How can an antibody grip a surface where exposed aromatic and aliphatic side chains lie among charges of both signs? It must cover the greasy patches without stranding a charged group away from water or a partner. The target posing this problem is a ubiquitin-family protein.

Target sequence: MYIDITIDLKNYDGSVFDLRLSNYLHIKQVIHIAWQAKQISLPKREGGWVRVVNKKAVFSGEYKLSDCGVTTGDRLEIL

Starting antibody Fv: VH: EVTLKESGPALVKPTQTLTLTCTFSGFSLSTRVAGVGWIRQPPGKALEWLANIYWDDKKSYNPSLKNRLTISKDTSKNQVVLTMTNMDPVDTATYYCARVFNIAFDVWGQGTMVTVSS VL: DIQMTQSPSSLSASVGDRVTITCLASEDIPYTLAWYQQKPGKAPKLLIYAAYDLQSGVPSRFSGSGSGTDYTLTISSLQPEDFATYYCQQSRSSSWTFGGGTKVEIK

Predicted structure:
Amino acid sequence: MYIDITIDLKNYDGSVFDLRLSNYLHIKQVIHIAWQAKQISLPKREGGWVRVVNKKAVFSGEYKLSDCGVTTGDRLEIL
Amino acid sequence: EVTLKESGPALVKPTQTLTLTCTFSGFSLSTRVAGVGWIRQPPGKALEWLANIYWDDKKSYNPSLKNRLTISKDTSKNQVVLTMTNMDPVDTATYYCARVFNIAFDVWGQGTMVTVSS
Amino acid sequence: DIQMTQSPSSLSASVGDRVTITCLASEDIPYTLAWYQQKPGKAPKLLIYAAYDLQSGVPSRFSGSGSGTDYTLTISSLQPEDFATYYCQQSRSSSWTFGGGTKVEIK
Repeated sequence: MYIDITIDLKNYDGSVFDLRLSNYLHIKQVIHIAWQAKQISLPKREGGWVRVVNKKAVFSGEYKLSDCGVTTGDRLEIL
Repeated sequence: EVTLKESGPALVKPTQTLTLTCTFSGFSLSTRVAGVGWIRQPPGKALEWLANIYWDDKKSYNPSLKNRLTISKDTSKNQVVLTMTNMDPVDTATYYCARVFNIAFDVWGQGTMVTVSS
Repeated sequence: DIQMTQSPSSLSASVGDRVTITCLASEDIPYTLAWYQQKPGKAPKLLIYAAYDLQSGVPSRFSGSGSGTDYTLTISSLQPEDFATYYCQQSRSSSWTFGGGTKVEIK
């Protein structure tokens, strides 16, 4: 199932942008896509932790978006 | 309402194995991204993490104690069990179980005091 | 293991004071830090998770801040019921660790 989410890189280059992607992706894969899409030069932090800002929940890069209950309209802050 | 309660012996002799059971309600380890952890606190001292178990049966242990600890779950009974081998008087502490959520211990049991003496 | 150094180990303050407690990690733990309150004879209570997210039911006078290795718990106006020991705890690694605690005493 495809979902539309907002990626928040305030802890890195400060960019905020939307991605449309499969909710079967692991969070670490989402982070990789964001780095490539925005050509981020800063190193990724280990573990791939994200905060789902509007749901006040935190997940590791090991989990799928669907297992974390991530849906269209969610905002993911990469930690 | 989420609640957890620790149960087990109040007194254990040196070298014996301690078995503690955490019985919880208001959540399940079968269907959510959650876990249960164990923490101890010697009298007058700081908190010390022991072990976590998660809904997907992933486990993690305090490295200094991992050869003495075993954590397991019975999802149907809403129970988590901690076993600690070769108990010593220095292991005298209050033992807590707590729910793991949002990478923190968001709800705690009341704790159970375990004394290790001959 | 990630070591958590908490300071001060104890402090005394008056009702209405702004109180700040610091937690220093031995390595980068981007926002994977929690704060707990423990009153004598009671189990700890979660105050803050993910460095600055306030747990449900916790008064707004409590706040968390910081990044990287340096994190702070602030009580904006100390109340009599805030007499307790406070612990930080990192959850960045699979081996979770607590700070040594900060005892807050009311003058």

Numbering runs sequentially along each chain, not by an antibody scheme. Nothing here rests on binding measurements; every structure and effect is predicted. Each design is compared with its parent, the best design so far.

What follows from heavy-chain I103V + light-chain Y52F, when I103 rests against target W49 and V58, and Y52 hydrogen-bonds to target R51 and E77? Predicted affinity falls sharply, and no reliable binding pose emerges. Losing either a methyl group or the hydrogen-bonding hydroxyl could be responsible.

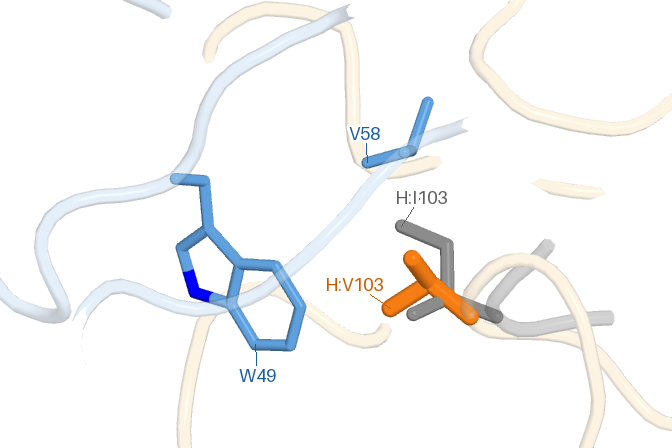
Heavy-chain I103V beside target W49 and V58, with the old side chain gray, the new one orange and target residues blue. Throughout, dashed lines are the polar contacts of just the one model drawn; the text goes by what most predictions agree on, which may be fewer bonds.

How does light-chain Y49E + R92Q fare, given that Y49 hydrogen-bonds to the target backbone at K56, and R92 at E46? It is predicted to bind far worse. The complex cannot be placed with confidence, so loss of those bonds is only a possible explanation.

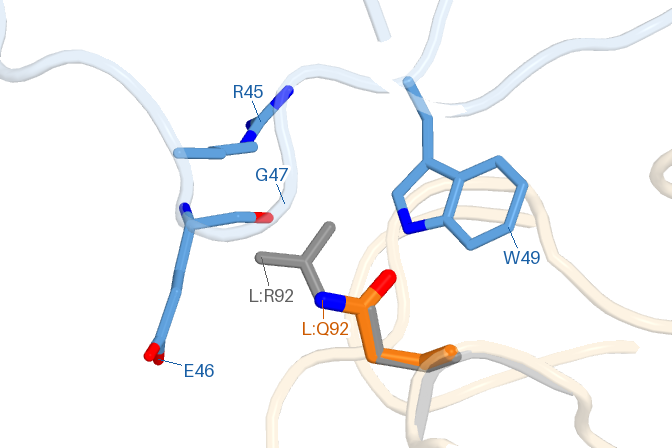
Light-chain R92Q, overlaid on the parent's pose, near target R45, E46 and W49.

Heavy-chain R32 has no steady partner, while light-chain Y31 touches target L79 and hydrogen-bonds to N11. What does R32P + Y31F do? It is expected to enhance affinity and becomes the parent. P32 meets target D67 and F31 still touches N11 and L79, although heavy-chain K58 loses its salt bridge to target E62. Proline may steady its loop and the hydroxyl seems dispensable, but neither mutation is tested alone.

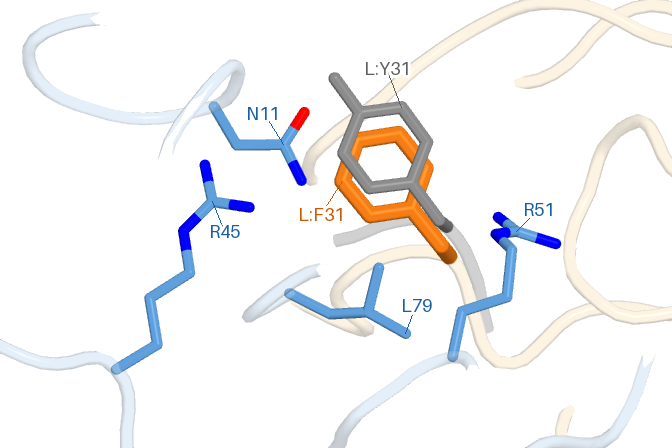
Light-chain Y31F with target N11 and L79.

What about heavy-chain W55L + light-chain Y52K, replacing the rings that lie against target Y63 and R51, respectively? Predicted affinity falls. L55 makes no lasting contact, and K52 brings a probably repulsive charge near target K10 and R51. Heavy-chain P32 reaches Y63 and the K58 bridge returns, apparently without compensating.

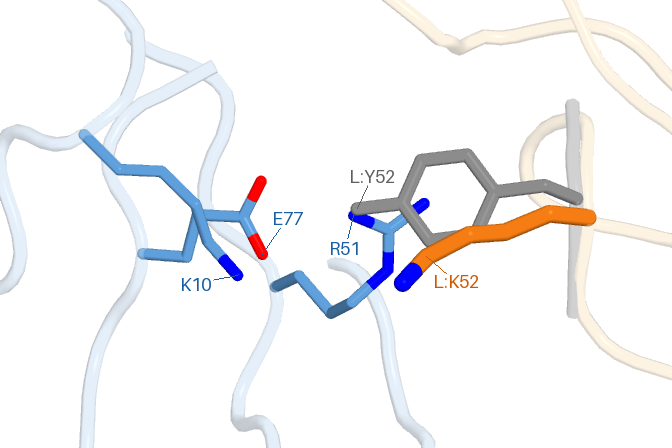
Light-chain Y52K among target K10, R51 and E77.

Light-chain P30 leans on target R45, and Y52 bonds to target R51 and E77. Where does P30K + Y52D lead? The pair is predicted to weaken binding greatly, leaving no trustworthy pose. Lysine may repel R45, and aspartate is probably too short to replace tyrosine.

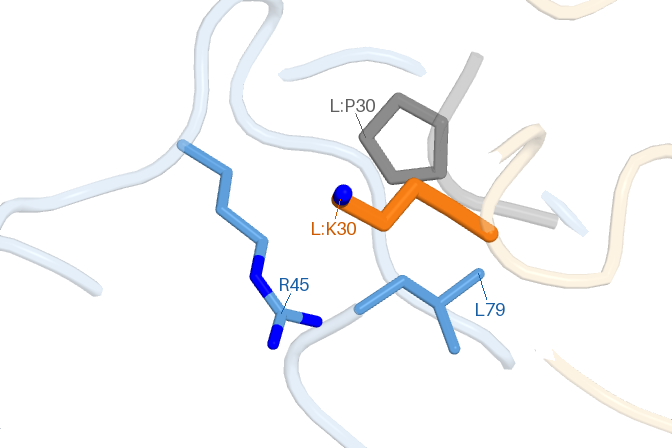
Light-chain P30K near target R45 and L79.

What happens with heavy-chain V33Y + N102A, where V33 nestles among target F59, Y63 and C68, and N102 hydrogen-bonds to the target backbone at K56 and V58? The design is predicted to bind much worse. Its pose is uncertain, but tyrosine may crowd the site, and alanine cannot make side-chain hydrogen bonds.

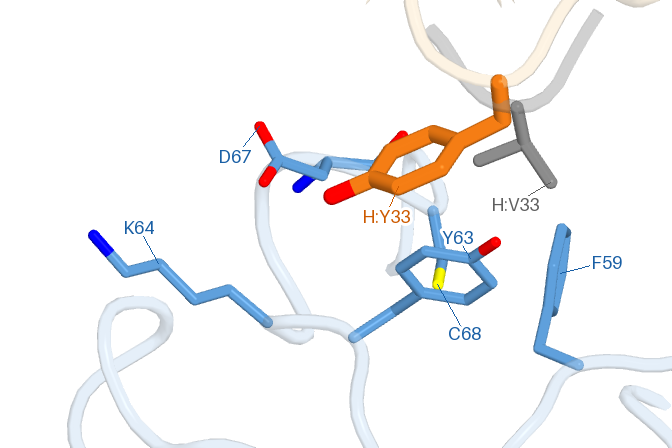
Heavy-chain V33Y, overlaid on the parent's pose, with target F59, Y63 and C68.

Light-chain T32 touches target W49, and D53 forms a salt bridge with target R51. How does T32E + D53S compare? Predicted affinity drops steeply, with no dependable model of the complex. Serine cannot keep the charge pair, and glutamate may fit poorly against tryptophan.

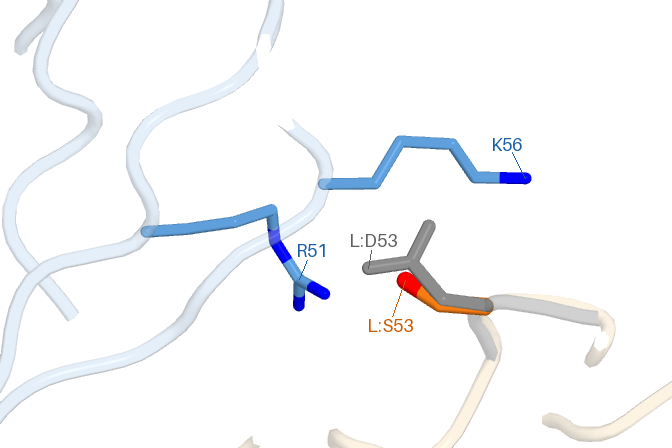
Light-chain D53S, overlaid on the parent's pose, beside target R51 and K56.

Does light-chain S94R matter, when S94 has no consistent contact with the target? Predicted affinity rises, and the mutation is carried forward. R94 forms a salt bridge with target E62, and light-chain P30 gains contact with target L79. The long cationic side chain probably helps by reaching a charge that serine cannot.

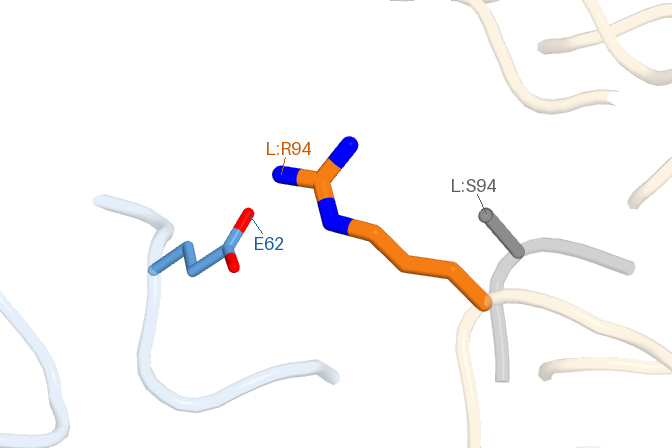
Light-chain S94R and target E62.

Heavy-chain I103 covers target W49 and V58, while light-chain S91 only grazes W49. What comes of I103E + S91A? This design is predicted to bind better and becomes the parent. E103 keeps only the W49 contact, A91 remains marginal, and light-chain P30 now touches W49. Heavy-chain N102 loses its bond to target K56. These contacts do not readily explain the gain, and neither mutation can take sole credit.

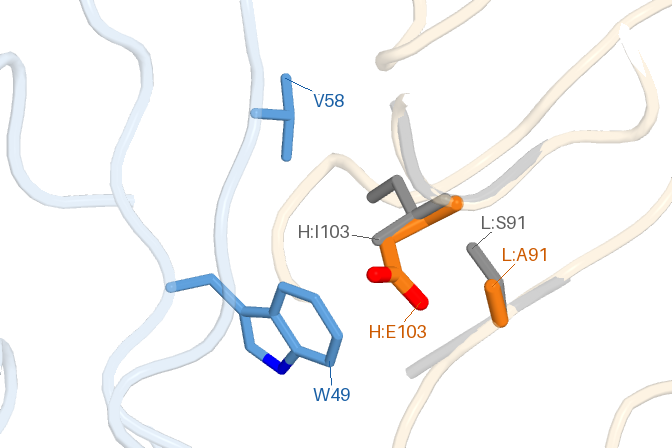
Heavy-chain I103E + light-chain S91A with target W49 and V58.

What if heavy-chain V33A + light-chain Y52T shrinks both the valine against target F59, Y63 and C68 and the tyrosine bonded to R51 and E77? This is expected to reduce affinity. A33 no longer reaches C68, and T52 merely brushes R51, suggesting that the smaller side chains leave their sites underfilled.

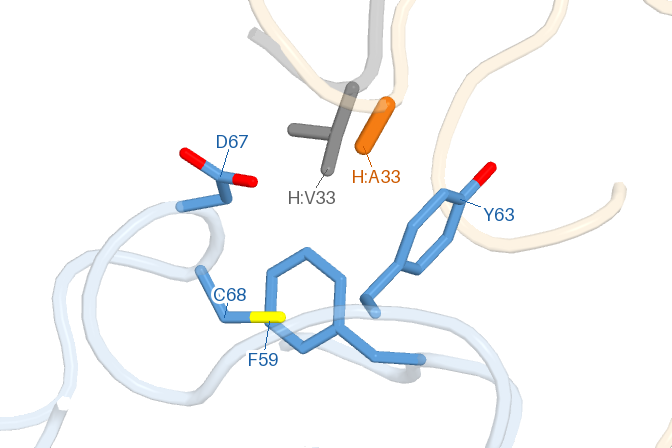
Heavy-chain V33A beside target F59, Y63 and C68.

How does light-chain Y52D behave alone, in place of the ring that lies on target R51 and bonds to it and E77? It is predicted to weaken binding. D52 makes a salt bridge with R51, but the E77 bond disappears and light-chain A50 loses contact with target V58. One charge pair seems a poor trade for tyrosine's several interactions.

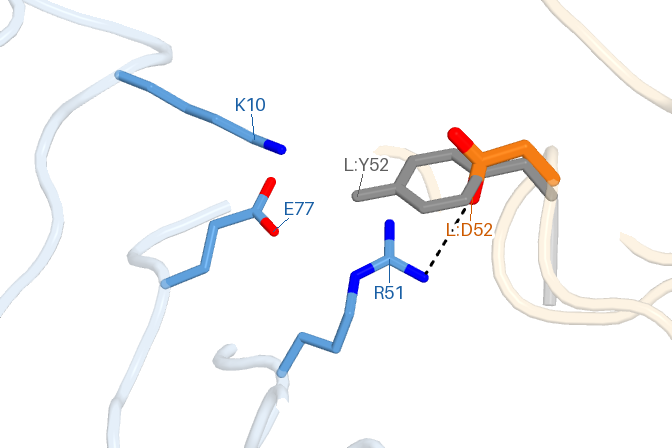
Light-chain Y52D with target K10, R51 and E77.

Heavy-chain Y54 only skims target Y63, and light-chain T32 sits against target W49. What is the effect of Y54L + T32Y? Predicted affinity falls a long way, and no convincing pose is found. Tyrosine may be too bulky beside W49, though the heavy-chain mutation could also contribute.

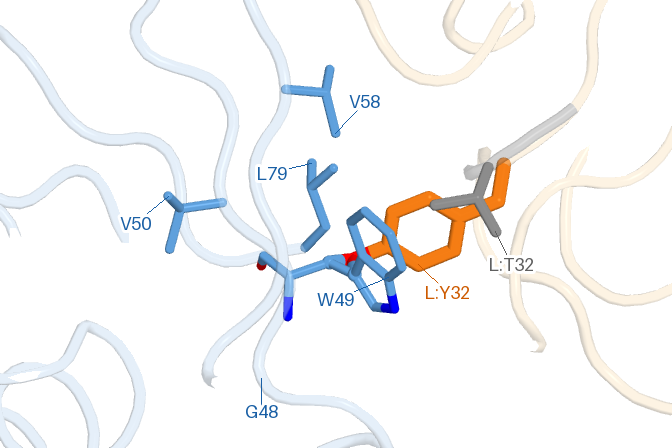
Light-chain T32Y near target W49, V58 and L79.

What does light-chain D28E + P30Q bring, when D28 pairs with target R45 and P30 touches target W49 and L79? The design is predicted to bind worse. E28 keeps the salt bridge, while Q30 touches R45 and hydrogen-bonds to the target backbone at E46 and L79. Those bonds may not repay the loss of proline's nonpolar contacts and rigidity.

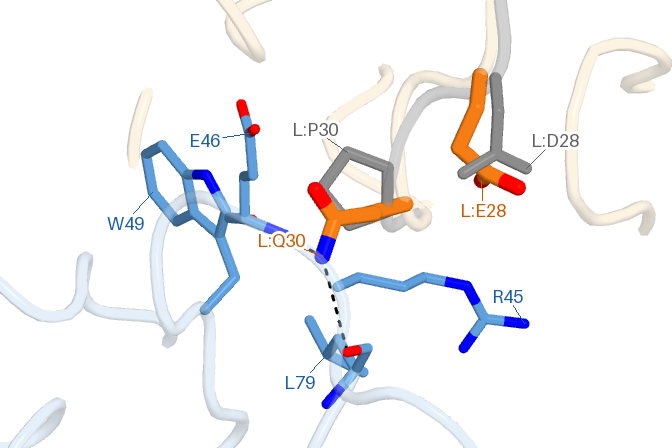
Light-chain D28E + P30Q among target R45, E46, W49 and L79.

And light-chain P30E alone, replacing that same proline on target W49 and L79? It is expected to reduce affinity greatly. E30 touches target R45 and W49 and bonds to the G47 backbone, but loses L79. With no salt bridge formed, partly burying a carboxylate may add to the cost of removing proline.

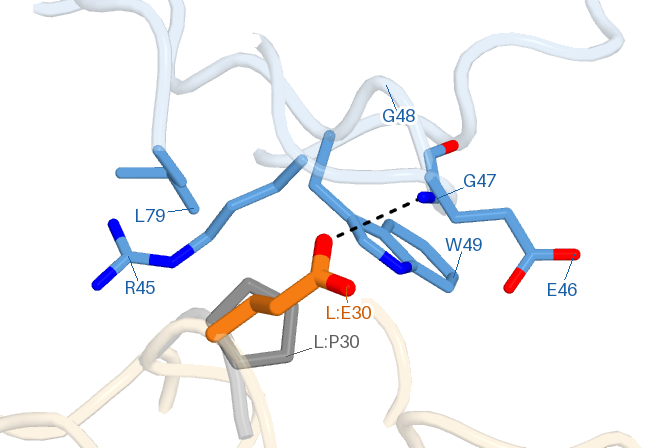
Light-chain P30E with target R45, G47, W49 and L79.

Heavy-chain V33 contacts target F59, Y63 and C68, while light-chain A50 touches target V58 and bonds through its backbone to R51. How does V33M + A50E turn out? Binding is predicted to weaken severely, and the pose is unresolved. Either longer side chain might overfill its site.

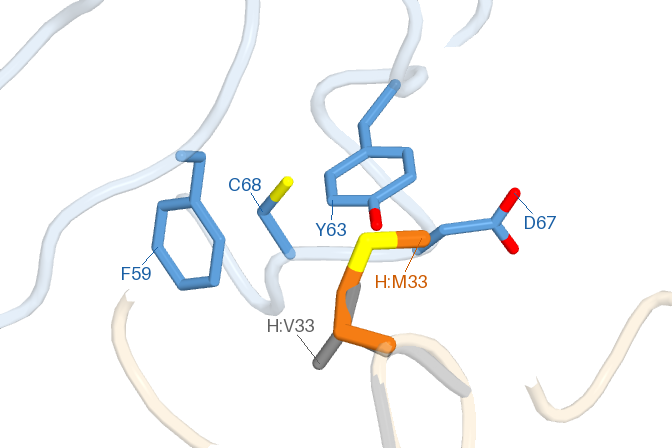
Heavy-chain V33M, overlaid on the parent's pose, near target F59, Y63 and C68.

What of heavy-chain V33W + light-chain D28I, changing that valine and the aspartate paired with target R45? Predicted affinity falls far below the parent's, with no credible pose. Isoleucine cannot form the salt bridge, and tryptophan may clash with target F59 and Y63.

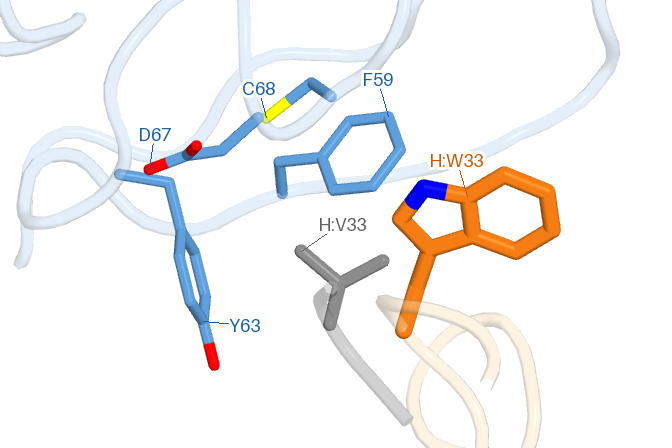
Heavy-chain V33W with target F59, Y63 and C68.

The best design overall carries heavy-chain R32P + I103E and light-chain Y31F + S91A + S94R, and is predicted to bind far better than the start.

Its sequence: VH: EVTLKESGPALVKPTQTLTLTCTFSGFSLSTPVAGVGWIRQPPGKALEWLANIYWDDKKSYNPSLKNRLTISKDTSKNQVVLTMTNMDPVDTATYYCARVFNEAFDVWGQGTMVTVSS VL: DIQMTQSPSSLSASVGDRVTITCLASEDIPFTLAWYQQKPGKAPKLLIYAAYDLQSGVPSRFSGSGSGTDYTLTISSLQPEDFATYYCQQARSRSWTFGGGTKVEIK

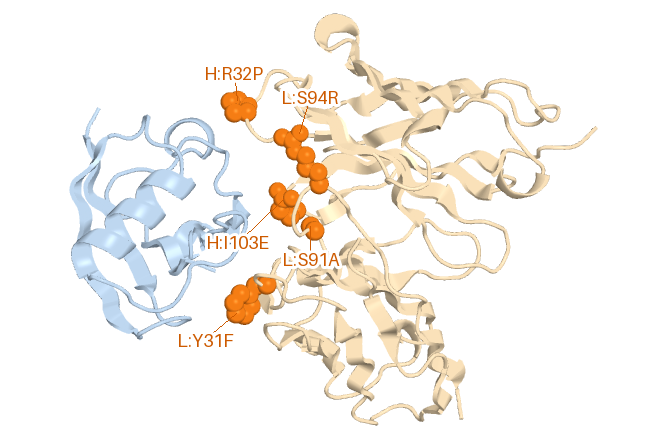
The final complex, with the target pale blue, the binder pale orange and side chains that differ from the start as orange spheres.

What, then, does this target want? The predictions favor compact side chains on its hydrophobic patches: heavy-chain V33 against target F59, Y63 and C68, and light-chain P30 and T32 against W49. Around these they favor complementary charges, with light-chain D28, D53 and R94 facing target R45, R51 and E62, respectively, and a tyrosine at light-chain 52 to link R51 and E77. Heavy-chain N102 and light-chain Y49 hold the target backbone, while the rings of heavy-chain W55 and light-chain F31 cover target Y63 and L79.

The evidence is clearest for light-chain P30, Y52 and R94, each isolated by a single mutation. The predictions argue against replacing that proline or tyrosine, even where a new hydrogen bond or salt bridge results. More tentatively, since the mutations come in pairs, they disfavor resizing heavy-chain V33 or putting bulky or charged side chains at light-chain 32 and 50.